Changing an antibody Fv against an antirestriction protein

The target, an antirestriction protein from Alcaligenaceae: MLTGELAVYGWLDRLSEDYHGGYWHYYEIPGSFYMAPTGHDTLRIVWPLNWCNRTMSADAAGIVATLFALSELCQRPQGADLVDKYCALREFASVHAEASAILAAID

The starting Fv: VH: EVQLVESGGGLVQPGGSLRLSCAASEFTIDDYNMSWVRQAPGKGLEWVSVILPDGSTYYADSVKGRFTISRDSSKNTLYLQMNSLRAEDTAVYYCARDTSEAHLAYWGQGTLVTVSS VL: DIQMTQPPSPLFASVGDRVTITCRASQSIFRTLAWYQQKPGKAPKLLIYKASRLQSGVPSRFSGSGSETEFTLTISSLQPDDFATYYCQQSLMNTITFGQGTKVEIK

The site runs from a helix (Leu6, Tyr9, Gly10, Asp13) through the loop from Ser16 to Tyr23 and into a strand (Trp24, His25), with another loop supplying Thr38, Gly39 and His40. Target residues carry no prefix, while the antibody's are marked H: (heavy) or L: (light) and numbered sequentially along each chain.

All structures and binding outcomes here are computed, and none is measured. Each design is built on and compared with the reference, the best design so far, initially the starting Fv.

The first design changes the binder by H:Ala102Pro/H:His103Phe, and the predicted outcome for binding is a decline. In the reference, H:Ala102 of CDR-H3 rests against Gly22 and Tyr23, while H:His103 grazes His20. The variant cannot be placed reliably on the target, so its contacts are unknown. Proline may constrain the loop unfavorably, but the changes are not separated.

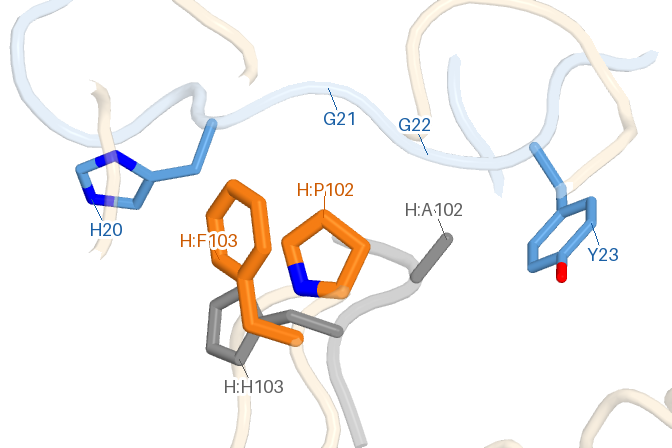
H:Ala102Pro/H:His103Phe beside His20, Gly22 and Tyr23, with old side chains gray, new ones orange and target residues blue. Dashes in these pictures mark polar contacts in a single prediction; the discussion ignores those that don't recur across predictions.

In the H:Asp98Glu/L:Met93Gly variant, predicted recognition of the target is better. The longer acid in CDR-H3 still touches and hydrogen-bonds to Tyr23. In CDR-L3, glycine gives up methionine's contact with Met1 and only skims Tyr9 and Gly22 through Trp24. L:Ile96 now reaches Tyr23, although contacts from in and around CDR-L2 to Glu17, Tyr19 and His20 thin out. The Fv may settle better around Tyr23. Both changes enter the reference.

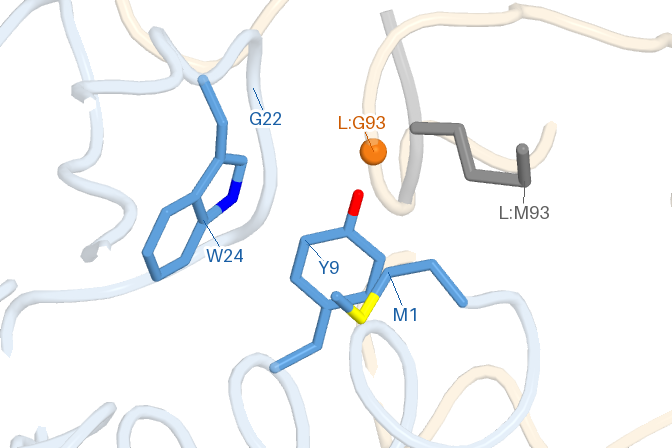
L:Met93Gly with Met1, Tyr9, Gly22 and Trp24.

The expected outcome of L:Asn94Asp is a large loss of binding. This CDR-L3 asparagine lies against Trp24 and hydrogen-bonds to its backbone. Aspartate is nearly the same shape, but its side chain is charged and cannot donate a hydrogen bond. No dependable complex emerges, which suggests that the neutral amide matters.

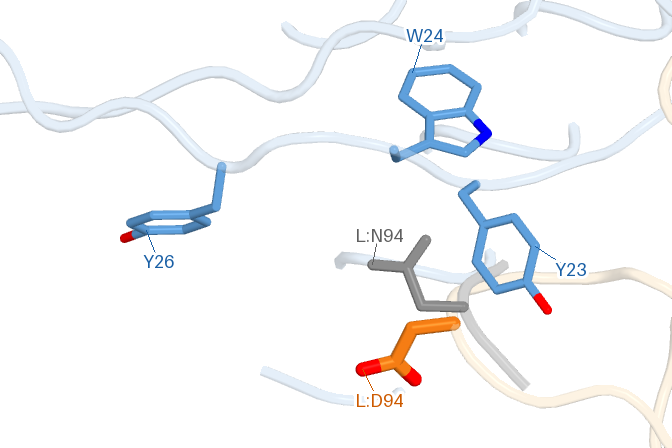
L:Asn94Asp near Tyr23, Trp24 and Tyr26.

Introducing H:Glu98His/H:Glu101Phe is predicted to lower binding sharply. H:Glu98 hydrogen-bonds to Tyr23, while H:Glu101 touches His20 and hydrogen-bonds to His40. The variant's position is uncertain, but rings in place of these flexible acids could both break polar contacts and crowd CDR-H3.

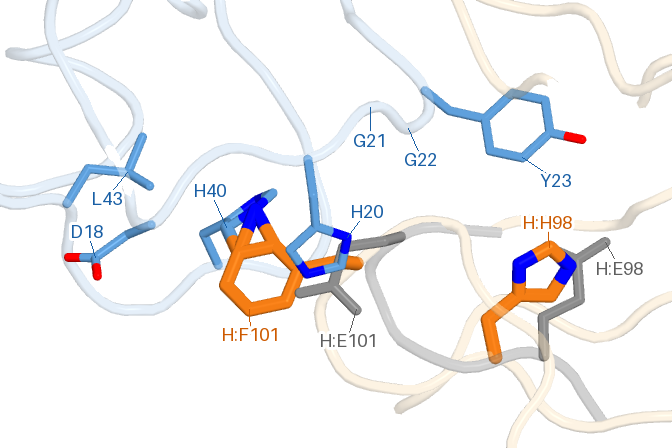
H:Glu98His/H:Glu101Phe among target residues including His20, Tyr23 and His40.

Modeled next is H:Glu101Pro/L:Arg53Asp/L:Leu92Arg, which appears to impair binding severely. L:Arg53 in CDR-L2 forms a salt bridge with Glu17, so aspartate there would face a like charge. The design also replaces the leucine against Tyr9 with a charged residue and removes the glutamate bonded to His40. Without a trustworthy structure, any of these could be responsible.

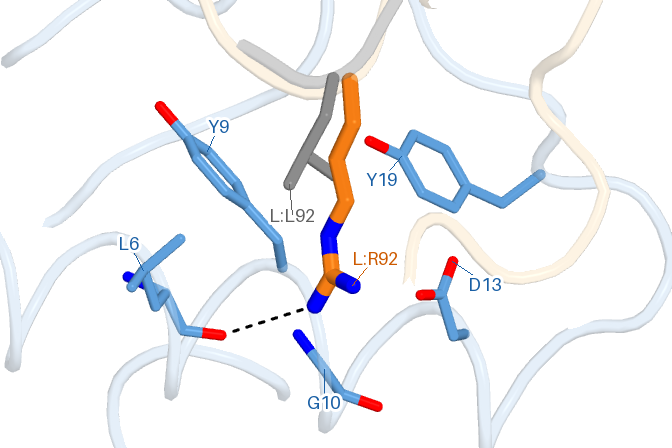
L:Leu92Arg near Leu6, Tyr9, Asp13 and Tyr19.

The binder is changed by L:Phe30Gln/L:Leu92Met/L:Asn94Trp, and predicted binding declines steeply. L:Phe30 in CDR-L1 covers the helix at Leu6, Tyr9, Gly10 and Asp13, with L:Leu92 also meeting Tyr9. The new contacts are unresolved. Glutamine probably covers the helix poorly, and tryptophan removes the amide that holds the Trp24 backbone.

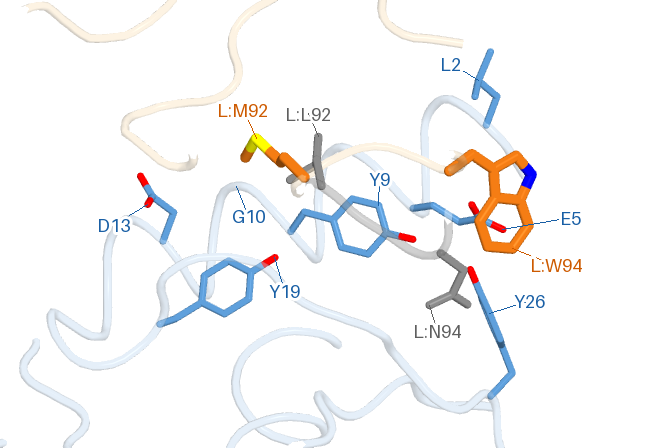
L:Asn94Trp and L:Leu92Met, overlaid on the earlier design's pose, near Tyr9, Tyr19 and Tyr26.

In the H:Asp54Ile/H:Tyr58Trp/L:Phe30Val variant, computed recognition is far poorer. In CDR-H2, H:Asp54 and H:Tyr58 hydrogen-bond to His25, and the tyrosine also engages Tyr23 and the Trp24 backbone. Isoleucine has no polar group, tryptophan lacks the hydroxyl, and valine offers the helix less surface. These are plausible costs only, since the model finds no convincing arrangement.

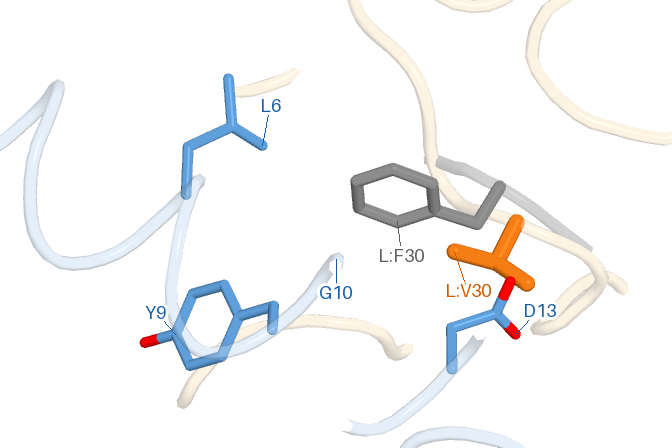
L:Phe30Val, overlaid on the earlier design's pose, with Leu6, Tyr9, Gly10 and Asp13.

The outcome of L:Phe30Met/L:Ser91Asp is a large predicted loss of binding. The ring over the helix is again removed. L:Ser91 makes a main-chain hydrogen bond with the Gly22 backbone, which aspartate could keep in principle, though it might bury a charge in tight quarters. The complex is too uncertain to tell these effects apart.

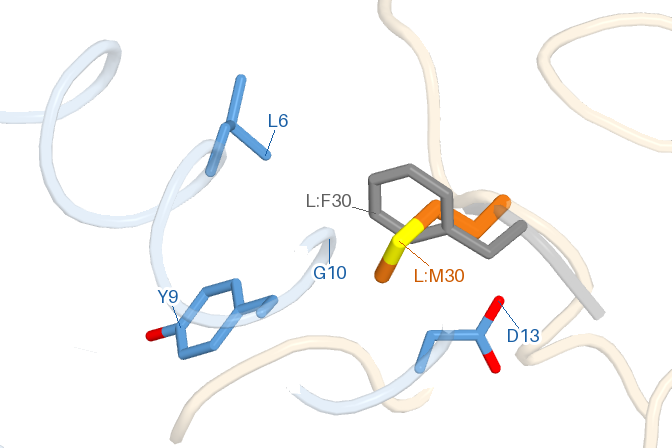
L:Phe30Met beside Leu6, Tyr9, Gly10 and Asp13.

Introducing H:Leu52Lys/L:Ile96Tyr is expected to lower binding greatly. Both original side chains give Tyr23 nonpolar company, and H:Leu52 also touches Thr38. The variant has no well-defined placement. A charge at one position and a bulky ring at the other may spoil the space that Tyr23 occupies.

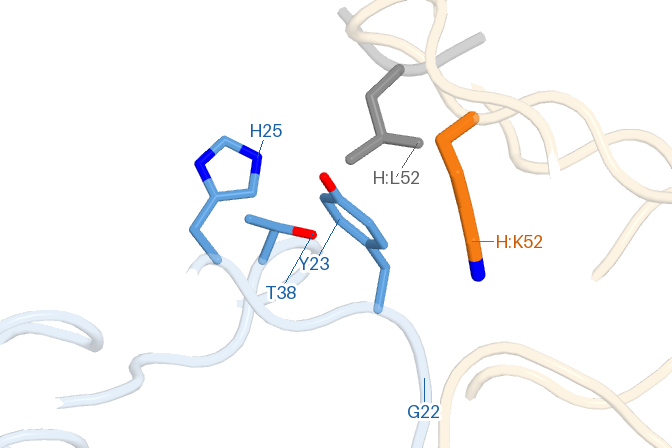
H:Leu52Lys with Gly22, Tyr23, His25 and Thr38.

The change modeled here is H:Glu101Gly, and it appears to enhance binding. Glutamate's hydrogen bond to His40 goes, but the glycine backbone bonds to His20 and to the main chain of Gly22. H:Ser100 gains a hydrogen bond to His20 and contact with His40, and H:His103 bonds to the His20 backbone, while L:Arg53 loses its bond to His20. Removing the side chain seems to let CDR-H3 fit the target loop more closely. This design becomes the reference.

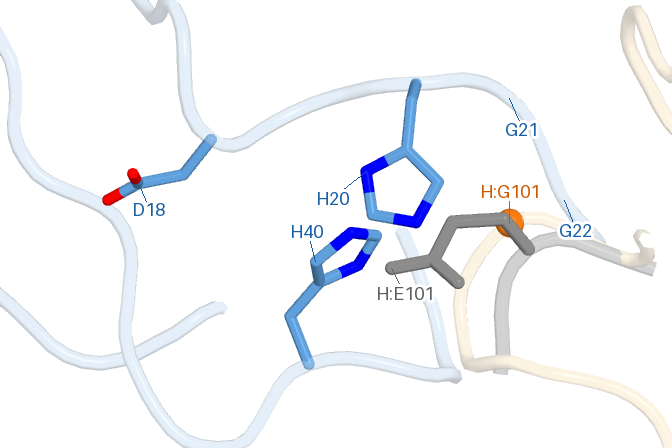
H:Glu101Gly near His20, Gly21, Gly22 and His40.

The binder next receives L:Ser91Val/L:Leu92Phe, and the computed outcome is a steep decline in binding. These CDR-L3 positions meet the Gly22 backbone and Tyr9, respectively. A branched valine and a larger ring may not fit so near the target, although no reliable structure is available to show a clash.

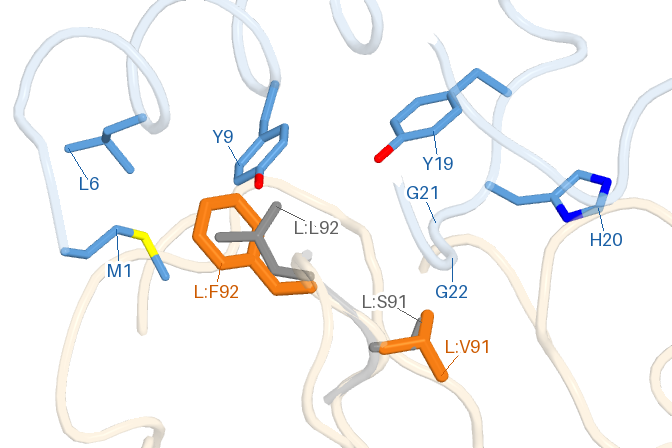
L:Ser91Val/L:Leu92Phe among target residues including Tyr9, Tyr19 and Gly22.

In the H:Leu104Met/L:Ile96Val variant, recognition is predicted to be better. Valine keeps isoleucine's contact with Tyr23, H:104 has no consistent target contact before or after, and L:Asn94 ceases to touch Tyr23. The contacts do not explain the gain. Both changes are carried into the reference.

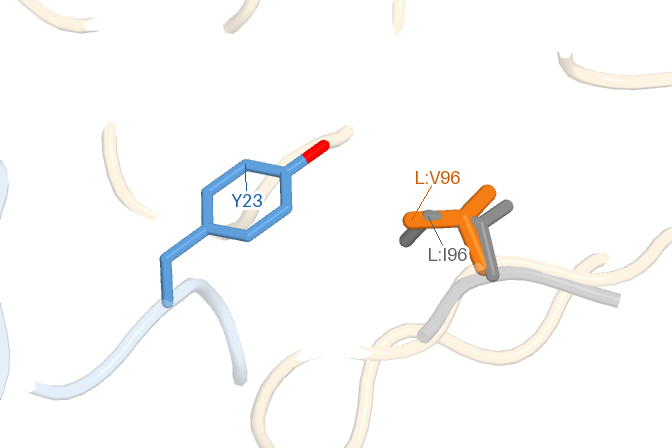
L:Ile96Val next to Tyr23.

The outcome of L:Arg53Lys is no real change in predicted binding. Lysine retains the salt bridge with Glu17 but loses arginine's hydrogen bond to that residue's backbone. The positive charge therefore seems to matter more than the backbone bond. The reference keeps arginine.

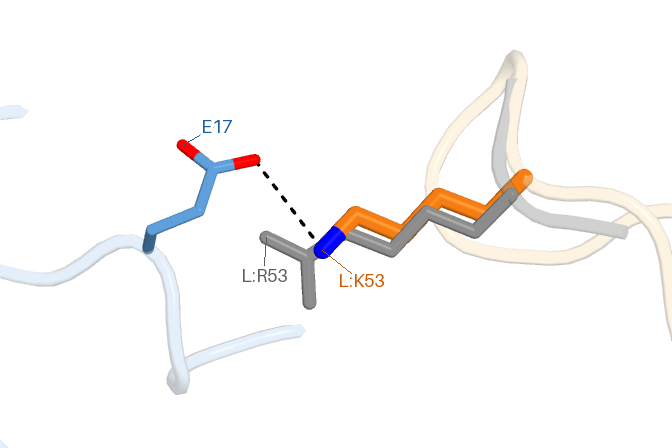
L:Arg53Lys next to Glu17.

Introducing H:Gly101Lys/L:Arg53Lys/L:Gly93Met lowers predicted binding drastically. Long side chains return to H:101, whose backbone bonds to His20 and Gly22, and to L:93, near Tyr9 and Trp24. Their new contacts cannot be established. Since L:Arg53Lys alone is tolerated, suspicion falls on replacing one or both glycines.

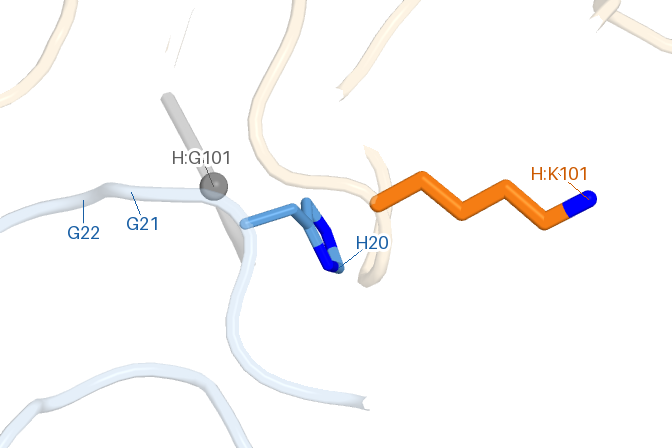
H:Gly101Lys, overlaid on the earlier design's pose, with His20, Gly21 and Gly22.

When L:Arg31Tyr/L:Arg53Phe is modeled, it appears to impair binding severely. L:Arg31 in CDR-L1 forms salt bridges with Asp13 and Glu17, L:Arg53 pairs with Glu17, and both hydrogen-bond to the target backbone. Tyrosine merely brushes Asp13, and phenylalanine makes no lasting contact. Some contacts with His20 and His40 also disappear. Neutral rings seem a poor substitute for positive charge at this acidic patch.

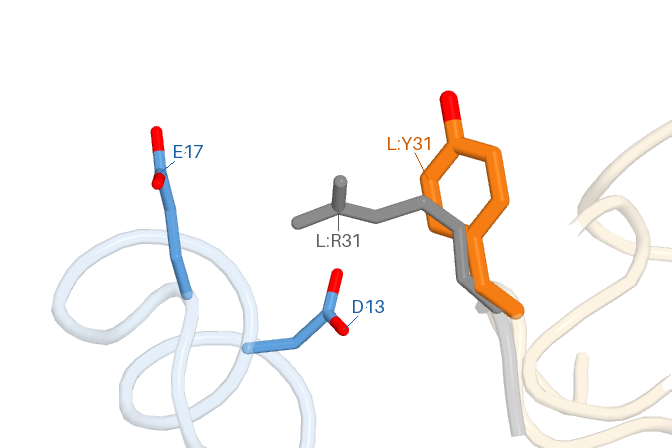
L:Arg31Tyr with Asp13 and Glu17.

The binder is changed by H:Ile29Val/H:Asn33Asp/H:His103Leu, and the predicted outcome is improved binding. Leucine still lies against His20, without histidine's bond to its backbone. In CDR-H1, H:29 remains without steady target contact, and H:Asp33 only grazes Tyr23 and Thr38, where asparagine rested against Tyr23. H:Ser100 gains a main-chain bond to His20 and loses its bond to His40, while H:Gly101 loses its backbone bonds. These shifts offer no clear reason for the gain. All three changes join the reference.

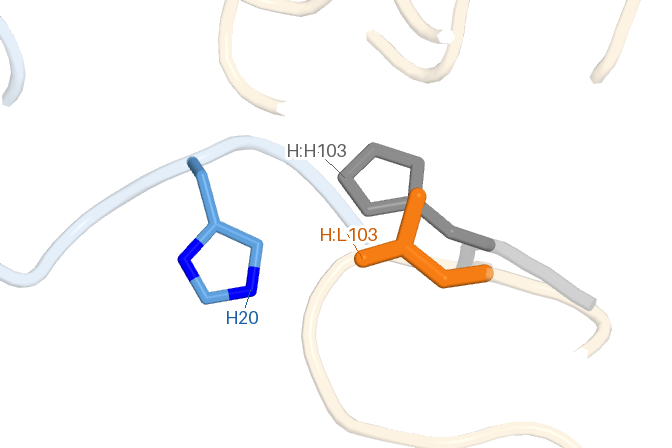
H:His103Leu next to His20.

In the H:Gly101Thr/L:Lys50Leu variant, modeled recognition is much poorer. L:Lys50 in CDR-L2 hydrogen-bonds to the backbones of Ser16, Glu17 and Tyr19, pairs with the Glu17 charge, and lies along Tyr19 and His20. Leucine keeps only the His20 contact. Threonine touches His20 and Gly21, while H:Ser100 trades its hold on His20 and His40 for a bond to the Gly39 backbone. Losing lysine's polar network is a likely cause, though threonine may contribute.

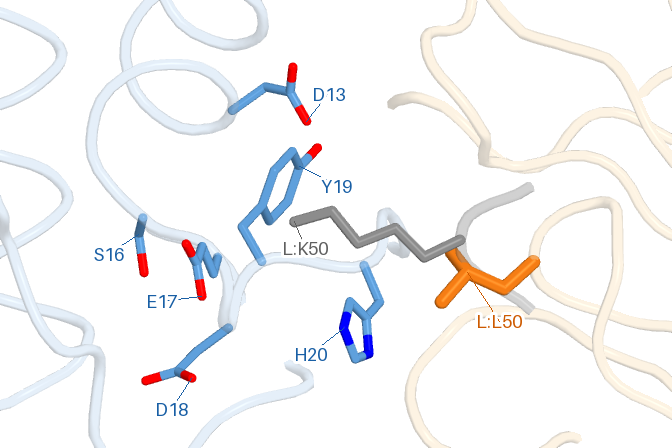
L:Lys50Leu beside Asp13 and Ser16 through His20.

The best design overall carries H:Ile29Val/H:Asn33Asp/H:Asp98Glu/H:Glu101Gly/H:His103Leu/H:Leu104Met and L:Met93Gly/L:Ile96Val, and is predicted to bind far better than the starting Fv.

Its sequence: VH: EVQLVESGGGLVQPGGSLRLSCAASEFTVDDYDMSWVRQAPGKGLEWVSVILPDGSTYYADSVKGRFTISRDSSKNTLYLQMNSLRAEDTAVYYCARETSGALMAYWGQGTLVTVSS VL: DIQMTQPPSPLFASVGDRVTITCRASQSIFRTLAWYQQKPGKAPKLLIYKASRLQSGVPSRFSGSGSETEFTLTISSLQPDDFATYYCQQSLGNTVTFGQGTKVEIK

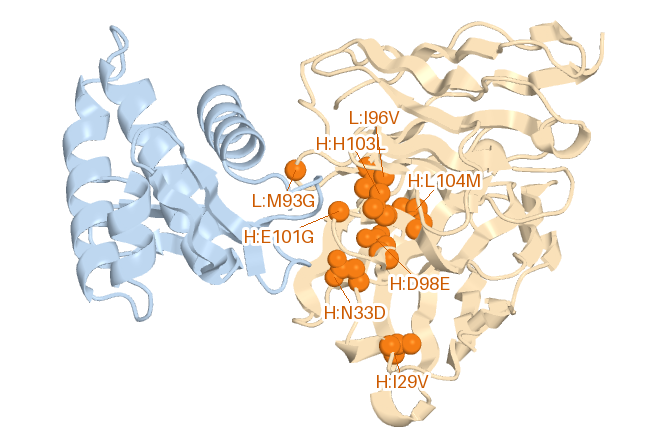
The whole final complex, with the target pale blue, the binder pale orange and side chains that differ from the start as orange spheres.

Against this target, the predictions favor surrounding Tyr23 with modest nonpolar side chains (H:Val50, H:Leu52, H:Ala102, L:Val96) and a hydrogen-bonding acid at H:98. The strand suits polar partners: H:Asp54 for His25, and H:Tyr58 and L:Asn94 for the Trp24 backbone. The helix suits L:Phe30 and L:Leu92, and the acidic patch at Asp13 and Glu17 suits positive charge at L:31, L:50 and L:53, where the last can be arginine or lysine. Around His20, the favored combination is H:Ser100, H:Gly101 and H:Leu103.

The predictions argue against removing those positive charges, placing an acid at L:94, replacing the ring at L:30, or adding bulk at H:101, L:91 and L:93. The evidence is most direct for glycine at H:101, asparagine over aspartate at L:94 and either basic residue at L:53. The other preferences are inferred from contacts and from changes made together.